Nanobody design review: a GNAT acetyltransferase from Alienimonas

The target was an acetyltransferase (GNAT) family protein from Alienimonas.

Target sequence: MPLPRPLADVLWAVQFRFNNRFRRRLTVLKCDTTGRAAGAPDAVAGGVTVVGYGPDEALPADVTSGLAGRFGMDFPAVQRAEAAEGATLWVGSIPGEHGGEPLGFARTRPGDRAPGWHEALGPDDRLVYAMATHRAARGRGISTAILRAALAAAPPGGAAWADTMVWNAPALAVLRRVGFVDLYEADPLPDHPD

Starting nanobody, numbered sequentially along the chain: QVQLQESGGGLVQPGGSLTLSCAASGYTFERLLVGWFRQAPGKENEGVAAINFLLDETTYADSVKGRFTISRDNAKDTVYLRMNSLKPEDTAIYYCASEVFYSGRSKLVVYWGQGTQVTVSS

Predicted structure:
Amino acid sequence: MPLPRPLADVLWAVQFRFNNRFRRRLTVLKCDTTGRAAGAPDAVAGGVTVVGYGPDEALPADVTSGLAGRFGMDFPAVQRAEAAEGATLWVGSIPGEHGGEPLGFARTRPGDRAPGWHEALGPDDRLVYAMATHRAARGRGISTAILRAALAAAPPGGAAWADTMVWNAPALAVLRRVGFVDLYEADPLPDHPD
Amino acid sequence: QVQLQESGGGLVQPGGSLTLSCAASGYTFERLLVGWFRQAPGKENEGVAAINFLLDETTYADSVKGRFTISRDNAKDTVYLRMNSLKPEDTAIYYCASEVFYSGRSKLVVYWGQGTQVTVSS
Repeated sequence: MPLPRPLADVLWAVQFRFNNRFRRRLTVLKCDTTGRAAGAPDAVAGGVTVVGYGPDEALPADVTSGLAGRFGMDFPAVQRAEAAEGATLWVGSIPGEHGGEPLGFARTRPGDRAPGWHEALGPDDRLVYAMATHRAARGRGISTAILRAALAAAPPGGAAWADTMVWNAPALAVLRRVGFVDLYEADPLPDHPD
Repeated sequence: QVQLQESGGGLVQPGGSLTLSCAASGYTFERLLVGWFRQAPGKENEGVAAINFLLDETTYADSVKGRFTISRDNAKDTVYLRMNSLKPEDTAIYYCASEVFYSGRSKLVVYWGQGTQVTVSS
């Protein structure tokens, strides 16, 4: 019988608290996008291509099936829910490799579509989240290319924001590489009924 | 949403071996920690083994160190618990659990499987 969520969280903390790698603290990061011009996605050595799909854009069927197959999830349902919240999906691929299938993705939302976040964000801000790179394609600059494209498309009067676990060195490294700076640590937000 | 399905349980004699599987589906790309827990009749749930998906680091309860091994196959989104030198006190329902950080909501959620029975008996 599964435990209720609050008791399960205590059980994790008690039973697996041997080092910092189980600390449930976040680093909150910001990248100033003031003055940035909207631009085309960067191509990296190795030819990473990034496409952004806004909340009103239909995903091509091959993108949808590629993401579902490669990342093993009910992607159409997740995509509908995220699009309803105003999210843009950023998809990275390498033409000519893996049949051109998606190899990574991330999402952005306008800041005013992220109520209750660590900061009161405005419509020109972007929350960057749900970043993933398929394990077979790690080390190819997929996440970096995705983040650069998302930042290049951000409104020039705002900032991009992200958070991740304090021990998530790979995510921190990518975020810092593209211009995010660490601001502070925070607790994860409480389970919200909204 | 993450859905977890355990398999591989059964009846085995003391000293025997079993390998449990935990196949994941749904929103699996933000999983941080995956672990195995067990609950024996009349006892509280206890942690058995866990793996940090980002760091590939493992941890074990003292009662199973040297006998159990947690591992993963990322191509199949599956985590394994190889159990050797099984003892009657290892008899329990074994649950897989996955901790997910939803970065868009900045919150942690733990998902549990339905469990698989392991019985160690002569």

All structures and binding outcomes here were computed, not measured.

1. N52→D/L55→F/R105→G/S106→R, spanning CDR2 and CDR3, was predicted to weaken binding greatly. The variant had no reliable placement on the target. In the starting design, N52 lay against target W167 and L55 against target R21, while R105 sat near the like-charged target R109. S106 hydrogen-bonded to target H118, D163 and the L189 backbone. Arginine may have disrupted that network, but the four changes could not be judged separately.

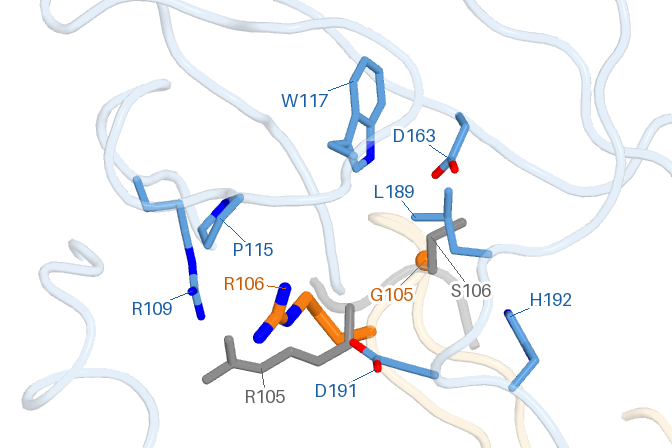
S106→R and R105→G near target R109, W117, D163 and L189, with old side chains in gray, new ones in orange and target residues in blue. These views use one predicted model apiece and draw its polar contacts as dashes; the text goes by what most predictions agree on, which may be fewer bonds.

2. L108→A in CDR3 gave what was expected to be a much weaker binder. Leucine had rested on target R24, M165 and P188, and without it no dependable pose emerged. A methyl group probably left too much of that surface uncovered.

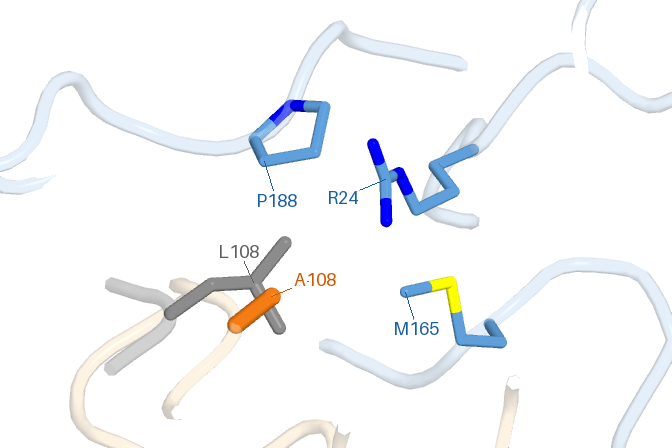
L108→A with target R24, M165 and P188.

3. F29→D in CDR1 was predicted to strengthen binding, and the variant became the incumbent. Phenylalanine had touched target M73, F105, A130 and A132, whereas aspartate kept only A130. However, binder Q1 and Y27 gained backbone hydrogen bonds to target D74, and Y27 reached target F105. The benefit may have come from the surrounding residues resettling rather than from the aspartate itself.

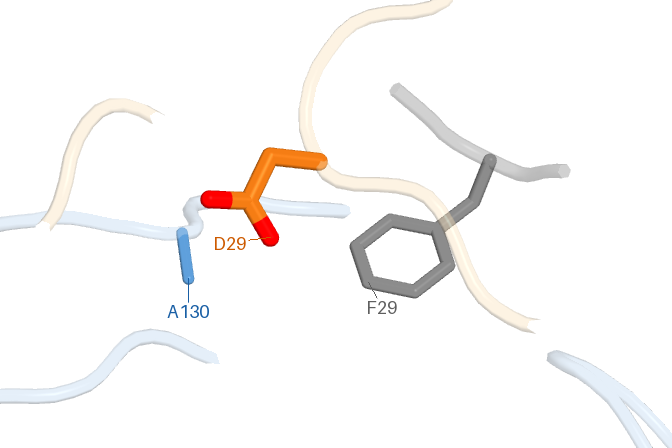
F29→D beside target A130, with the old binder overlaid on the new pose.

4. E57→Y in CDR2 left predicted binding about the same, and the incumbent stayed. A salt bridge to target R21 gave way to ring packing on that residue, while contact with target F22 persisted. Binder N52 gained a hydrogen bond to the target R21 backbone, and Q1 lost its bond to target D74. An arginine offers both a charge and a flat surface, which may be why either partner served.

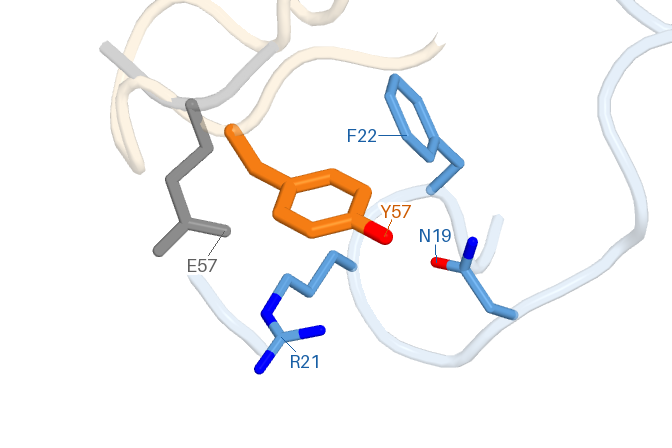
E57→Y with target N19, R21 and F22.

5. D29→Y/F53→L/E57→Y/R105→S, across all three CDRs, produced an expected stronger binder and the new incumbent. Y29 left target A130 to pack on target F71 and F105, a natural setting for an aromatic ring. Y57 again lay on target R21 and F22, and position 53 had no consistent contact before or after. S105 only grazed target L189, giving up a salt bridge to target E85 but ending the like-charge approach to target R109. The new aromatic packing and the relief of repulsion were both plausible causes, though neither was tested alone.

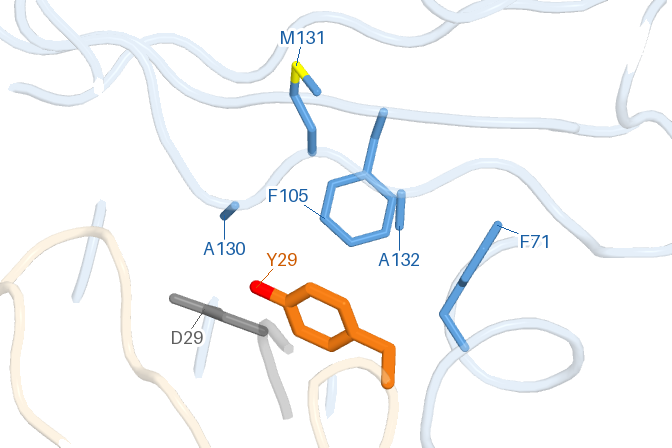
D29→Y with target F71, F105 and A130, with the old binder overlaid on the new pose.

6. L54→K in CDR2 made no appreciable difference to predicted binding and was not kept. Leucine had touched target W167, N168 and P170, while lysine retained only W167. Its aliphatic stem may have supplied enough packing on the tryptophan.

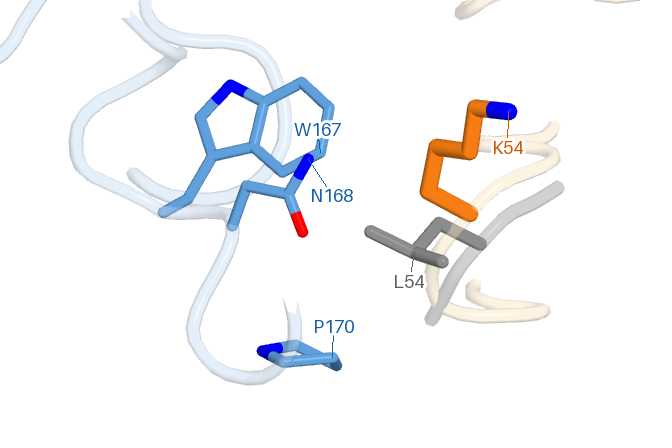
L54→K with target W167, N168 and P170.

7. With G104→A in CDR3, the nanobody was expected to be a weaker binder. Glycine had lightly brushed target R109, W117, L127 and Y129. Alanine packed on Y129, but binder Y29 lost target F71 and binder F101 lost target D163. The loop may have depended on glycine's backbone freedom or its close approach to the target.

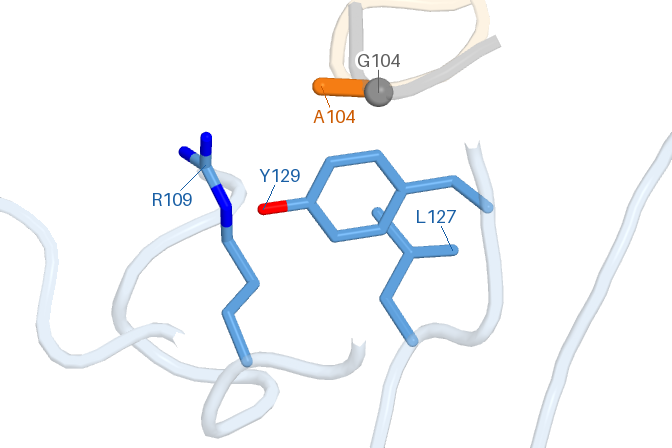
G104→A with target R109, L127 and Y129.

8. E99→M in CDR3 was predicted to weaken binding severely. Glutamate had formed salt bridges with target R17 and R24, and the methionine variant found no credible pose. Methionine is of similar length but neutral, so the two arginines probably needed the countercharge.

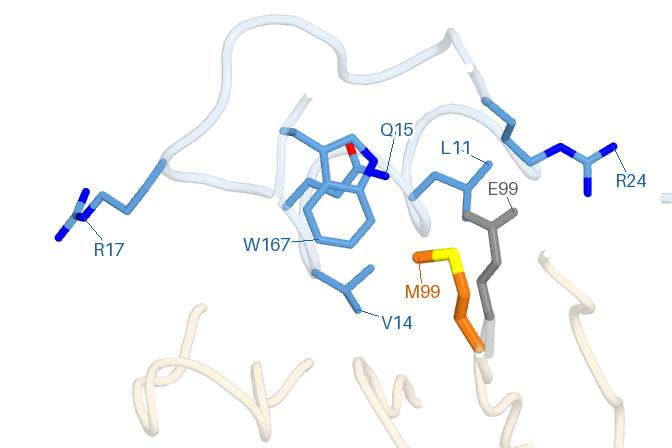
E99→M with target Q15, R17, R24 and W167.

9. L54→V in CDR2 was predicted to strengthen binding and was carried forward as the incumbent. Valine kept target W167 and P170 while dropping N168. Its compact, branched side chain may have fitted there better than the longer leucine or lysine, although the contacts alone did not explain the gain.

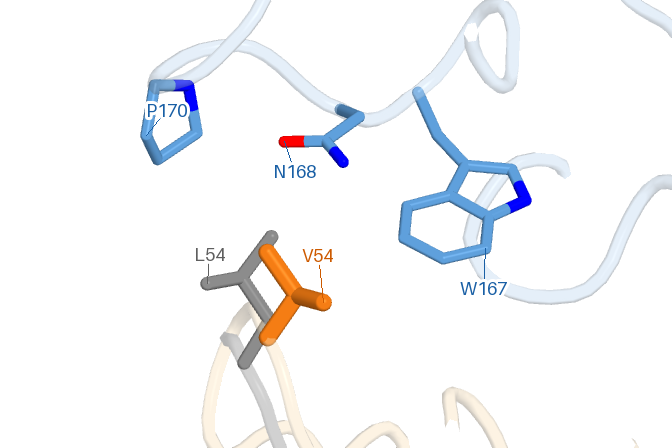
L54→V with target W167, N168 and P170.

10. After V34→P at the end of CDR1, a far weaker binder was expected. Valine had only skimmed target W12, and proline made no lasting contact. Yet the pose moved, separating binder Y29, E30 and L32 from target F71, A130 and M165, respectively. Proline lacks a backbone amide hydrogen and restricts the chain, so it probably distorted the strand supporting the loop.

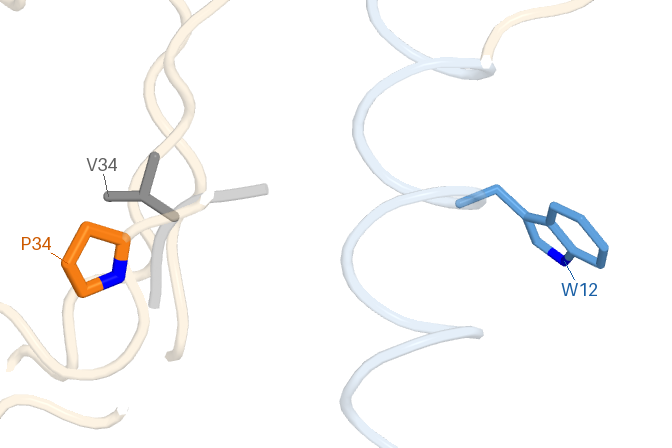
V34→P beside target W12.

11. G104→F in CDR3 was predicted to weaken binding sharply. The incumbent's glycine hydrogen-bonded through its backbone to target R109, whereas the variant could not be placed with confidence. Together with the alanine result, this suggested that the loop accommodated a side chain poorly here.

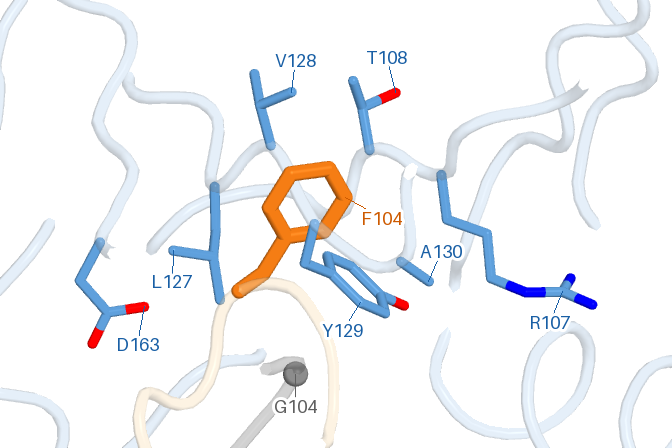
G104→F, overlaid on the earlier design's pose, with target R107, L127, Y129 and D163.

12. S106→F, also in CDR3, yielded an expected much weaker binder. No trustworthy pose remained. Serine had fitted against target H118 and L189, with hydrogen bonds to H118, D163 and the L189 backbone. Phenylalanine removed the hydroxyl and added bulk. As with the arginine included in round 1, a large residue seemed ill suited to this close polar fit.

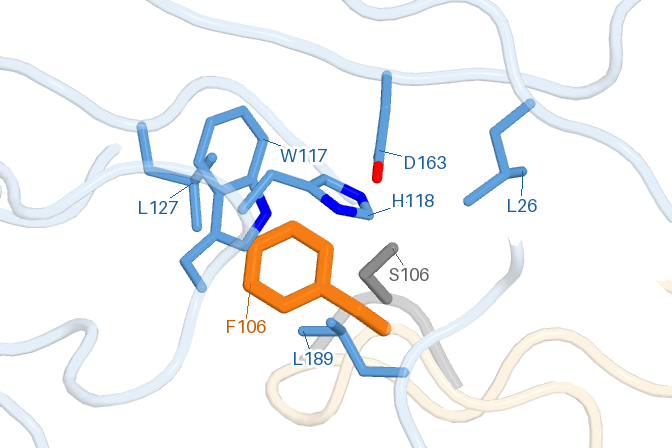
S106→F, overlaid on the earlier design's pose, with target W117, H118, D163 and L189.

13. Y27→L in CDR1 was predicted to weaken binding by a wide margin. Tyrosine had rested on target V78, but leucine met target F105 in a shifted pose. Binder Y29, E30 and L32 lost the same partners as in round 10, and new contacts from binder E99 to target W12 and S106 to target W117 did not compensate. The ring probably helped hold CDR1 in position.

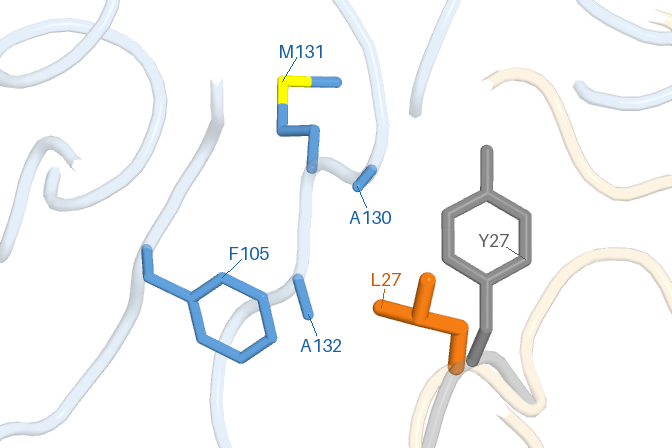
Y27→L with target F105, A130 and A132, with the old binder overlaid on the new pose.

14. The N52→Y variant, altered in CDR2, was expected to be a weaker binder. Asparagine had hydrogen-bonded to the target R21 backbone and touched target F22 and W167. Tyrosine kept only F22. Binder L33 and A50 lost that residue, and L55 moved onto it from target R21. The larger ring appeared to crowd its neighbours while forfeiting a well-placed hydrogen bond.

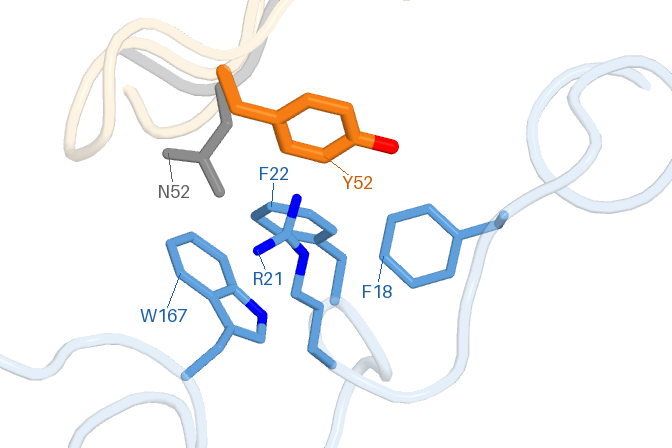
N52→Y with target R21, F22 and W167.

15. Y29→E/L33→S/V54→L/E99→Q, touching all three CDRs, was predicted to weaken binding greatly. E29 exchanged target F71 and F105 for A130 and came near the like-charged target E82. S33 kept target W12 and F22 but lost W167, and L54 traded target P170 for N168. Q99 hydrogen-bonded to target W12 instead of pairing with target R17 and R24. Losing those salt bridges echoed round 8, and L54 undid round 9, but no single change could be assigned the whole effect.

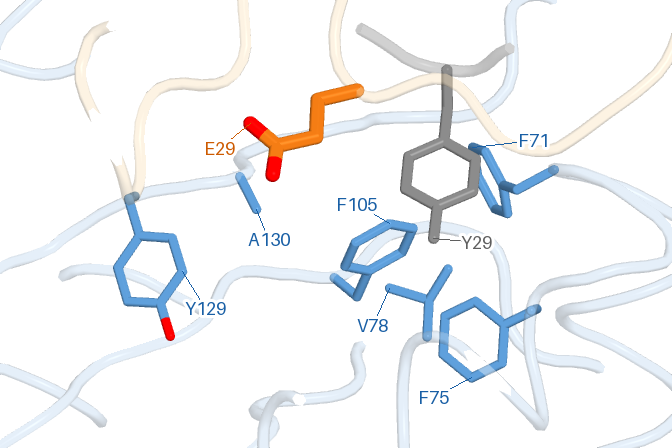
Y29→E with target F71, F75, V78, F105 and A130.

16. For L33→Q in CDR1, the prediction was a much weaker binder. Leucine had sat among target W12, F22 and W167. Glutamine kept W12 and hydrogen-bonded to target N20, but the pose slid, taking binder Y27 off target V78 and Y29 off target F71 and F105. New hydrogen bonds from binder E30 did not offset this. The aromatic cluster apparently preferred a nonpolar partner, consistent with the result for the serine-containing variant in round 15.

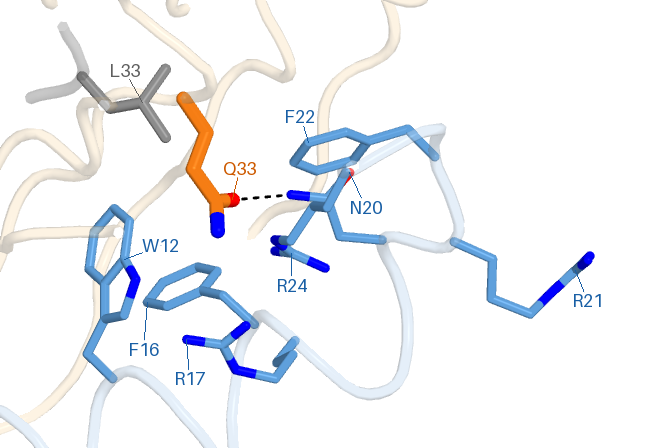
L33→Q with target W12, F16, N20 and F22.

17. G104→Y in CDR3 was predicted to weaken binding. In place of glycine's backbone bond, tyrosine made its own hydrogen bond to target R109 and packed on target R109, A114 and Y129. Binder S106 gained a bond to target W117, but N45 lost target L11 and F101 lost target D163. The hydroxyl may explain why the penalty was milder than with phenylalanine, though all three replacements fell short of glycine.

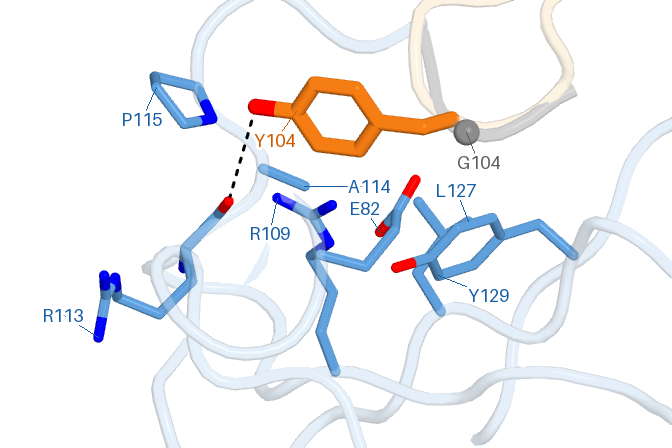
G104→Y with target R109, A114, L127 and Y129.

18. Y29→E/A50→D/N52→Y/S103→K, again across all three CDRs, gave an expected far weaker binder. It had no convincing pose. In the incumbent, Y29 packed on target F71 and F105, A50 on target F16 and F22, and S103 on target Y129, with a hydrogen bond to the target A130 backbone. N52→Y had already been unfavorable alone. Charges at the two aromatic patches and a long lysine at 103 plausibly added to the damage, but their shares were unresolved.

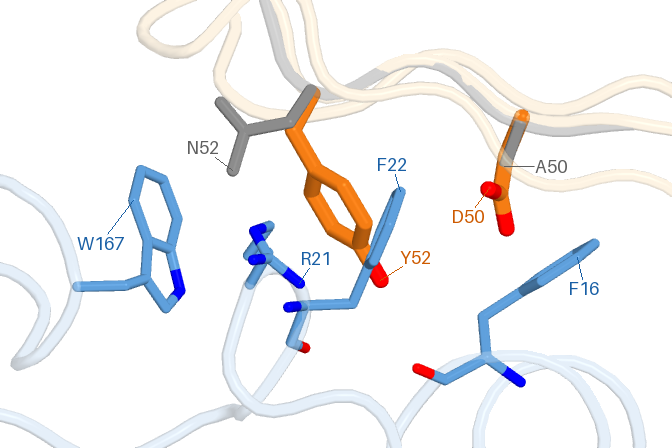
N52→Y and A50→D, overlaid on the earlier design's pose, with target F16, R21, F22 and W167.

The best design was the incumbent from round 9, carrying F29→Y/F53→L/L54→V/E57→Y/R105→S relative to the start. Its interface was modelled with confidence, and it was expected to be a much stronger binder than the starting nanobody.

Final sequence: QVQLQESGGGLVQPGGSLTLSCAASGYTYERLLVGWFRQAPGKENEGVAAINLVLDYTTYADSVKGRFTISRDNAKDTVYLRMNSLKPEDTAIYYCASEVFYSGSSKLVVYWGQGTQVTVSS

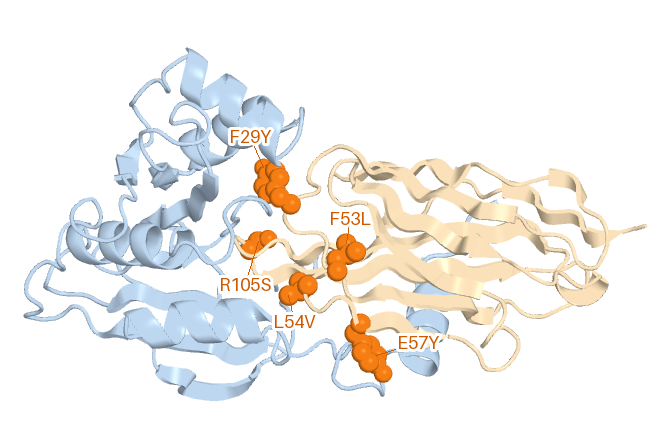
The final complex, with the target in pale blue, the binder in pale orange and side chains that differ from the start as orange spheres.

The predictions favored a precisely fitted CDR3: an acid at binder position 99 for target R17 and R24, glycine at 104, a small hydroxyl side chain at 106 for target H118 and D163, and leucine at 108 against target M165 and P188. In CDR1 they favored tyrosine at 27 on target V78 and leucine at 33 among target W12, F22 and W167. Tyrosine at 29 suited target F71 and F105, though it arrived with other changes and aspartate had earlier outperformed phenylalanine. In CDR2 they preferred asparagine at 52 for the target R21 backbone and valine at 54 against target W167 and P170, while 57 accepted glutamate or tyrosine.

The changes to avoid, on these predictions, were neutralizing 99, adding bulk at 52, 104 or 106, shrinking 27 or 108, making 33 polar and putting proline at 34. New local contacts seldom helped when established ones were lost elsewhere.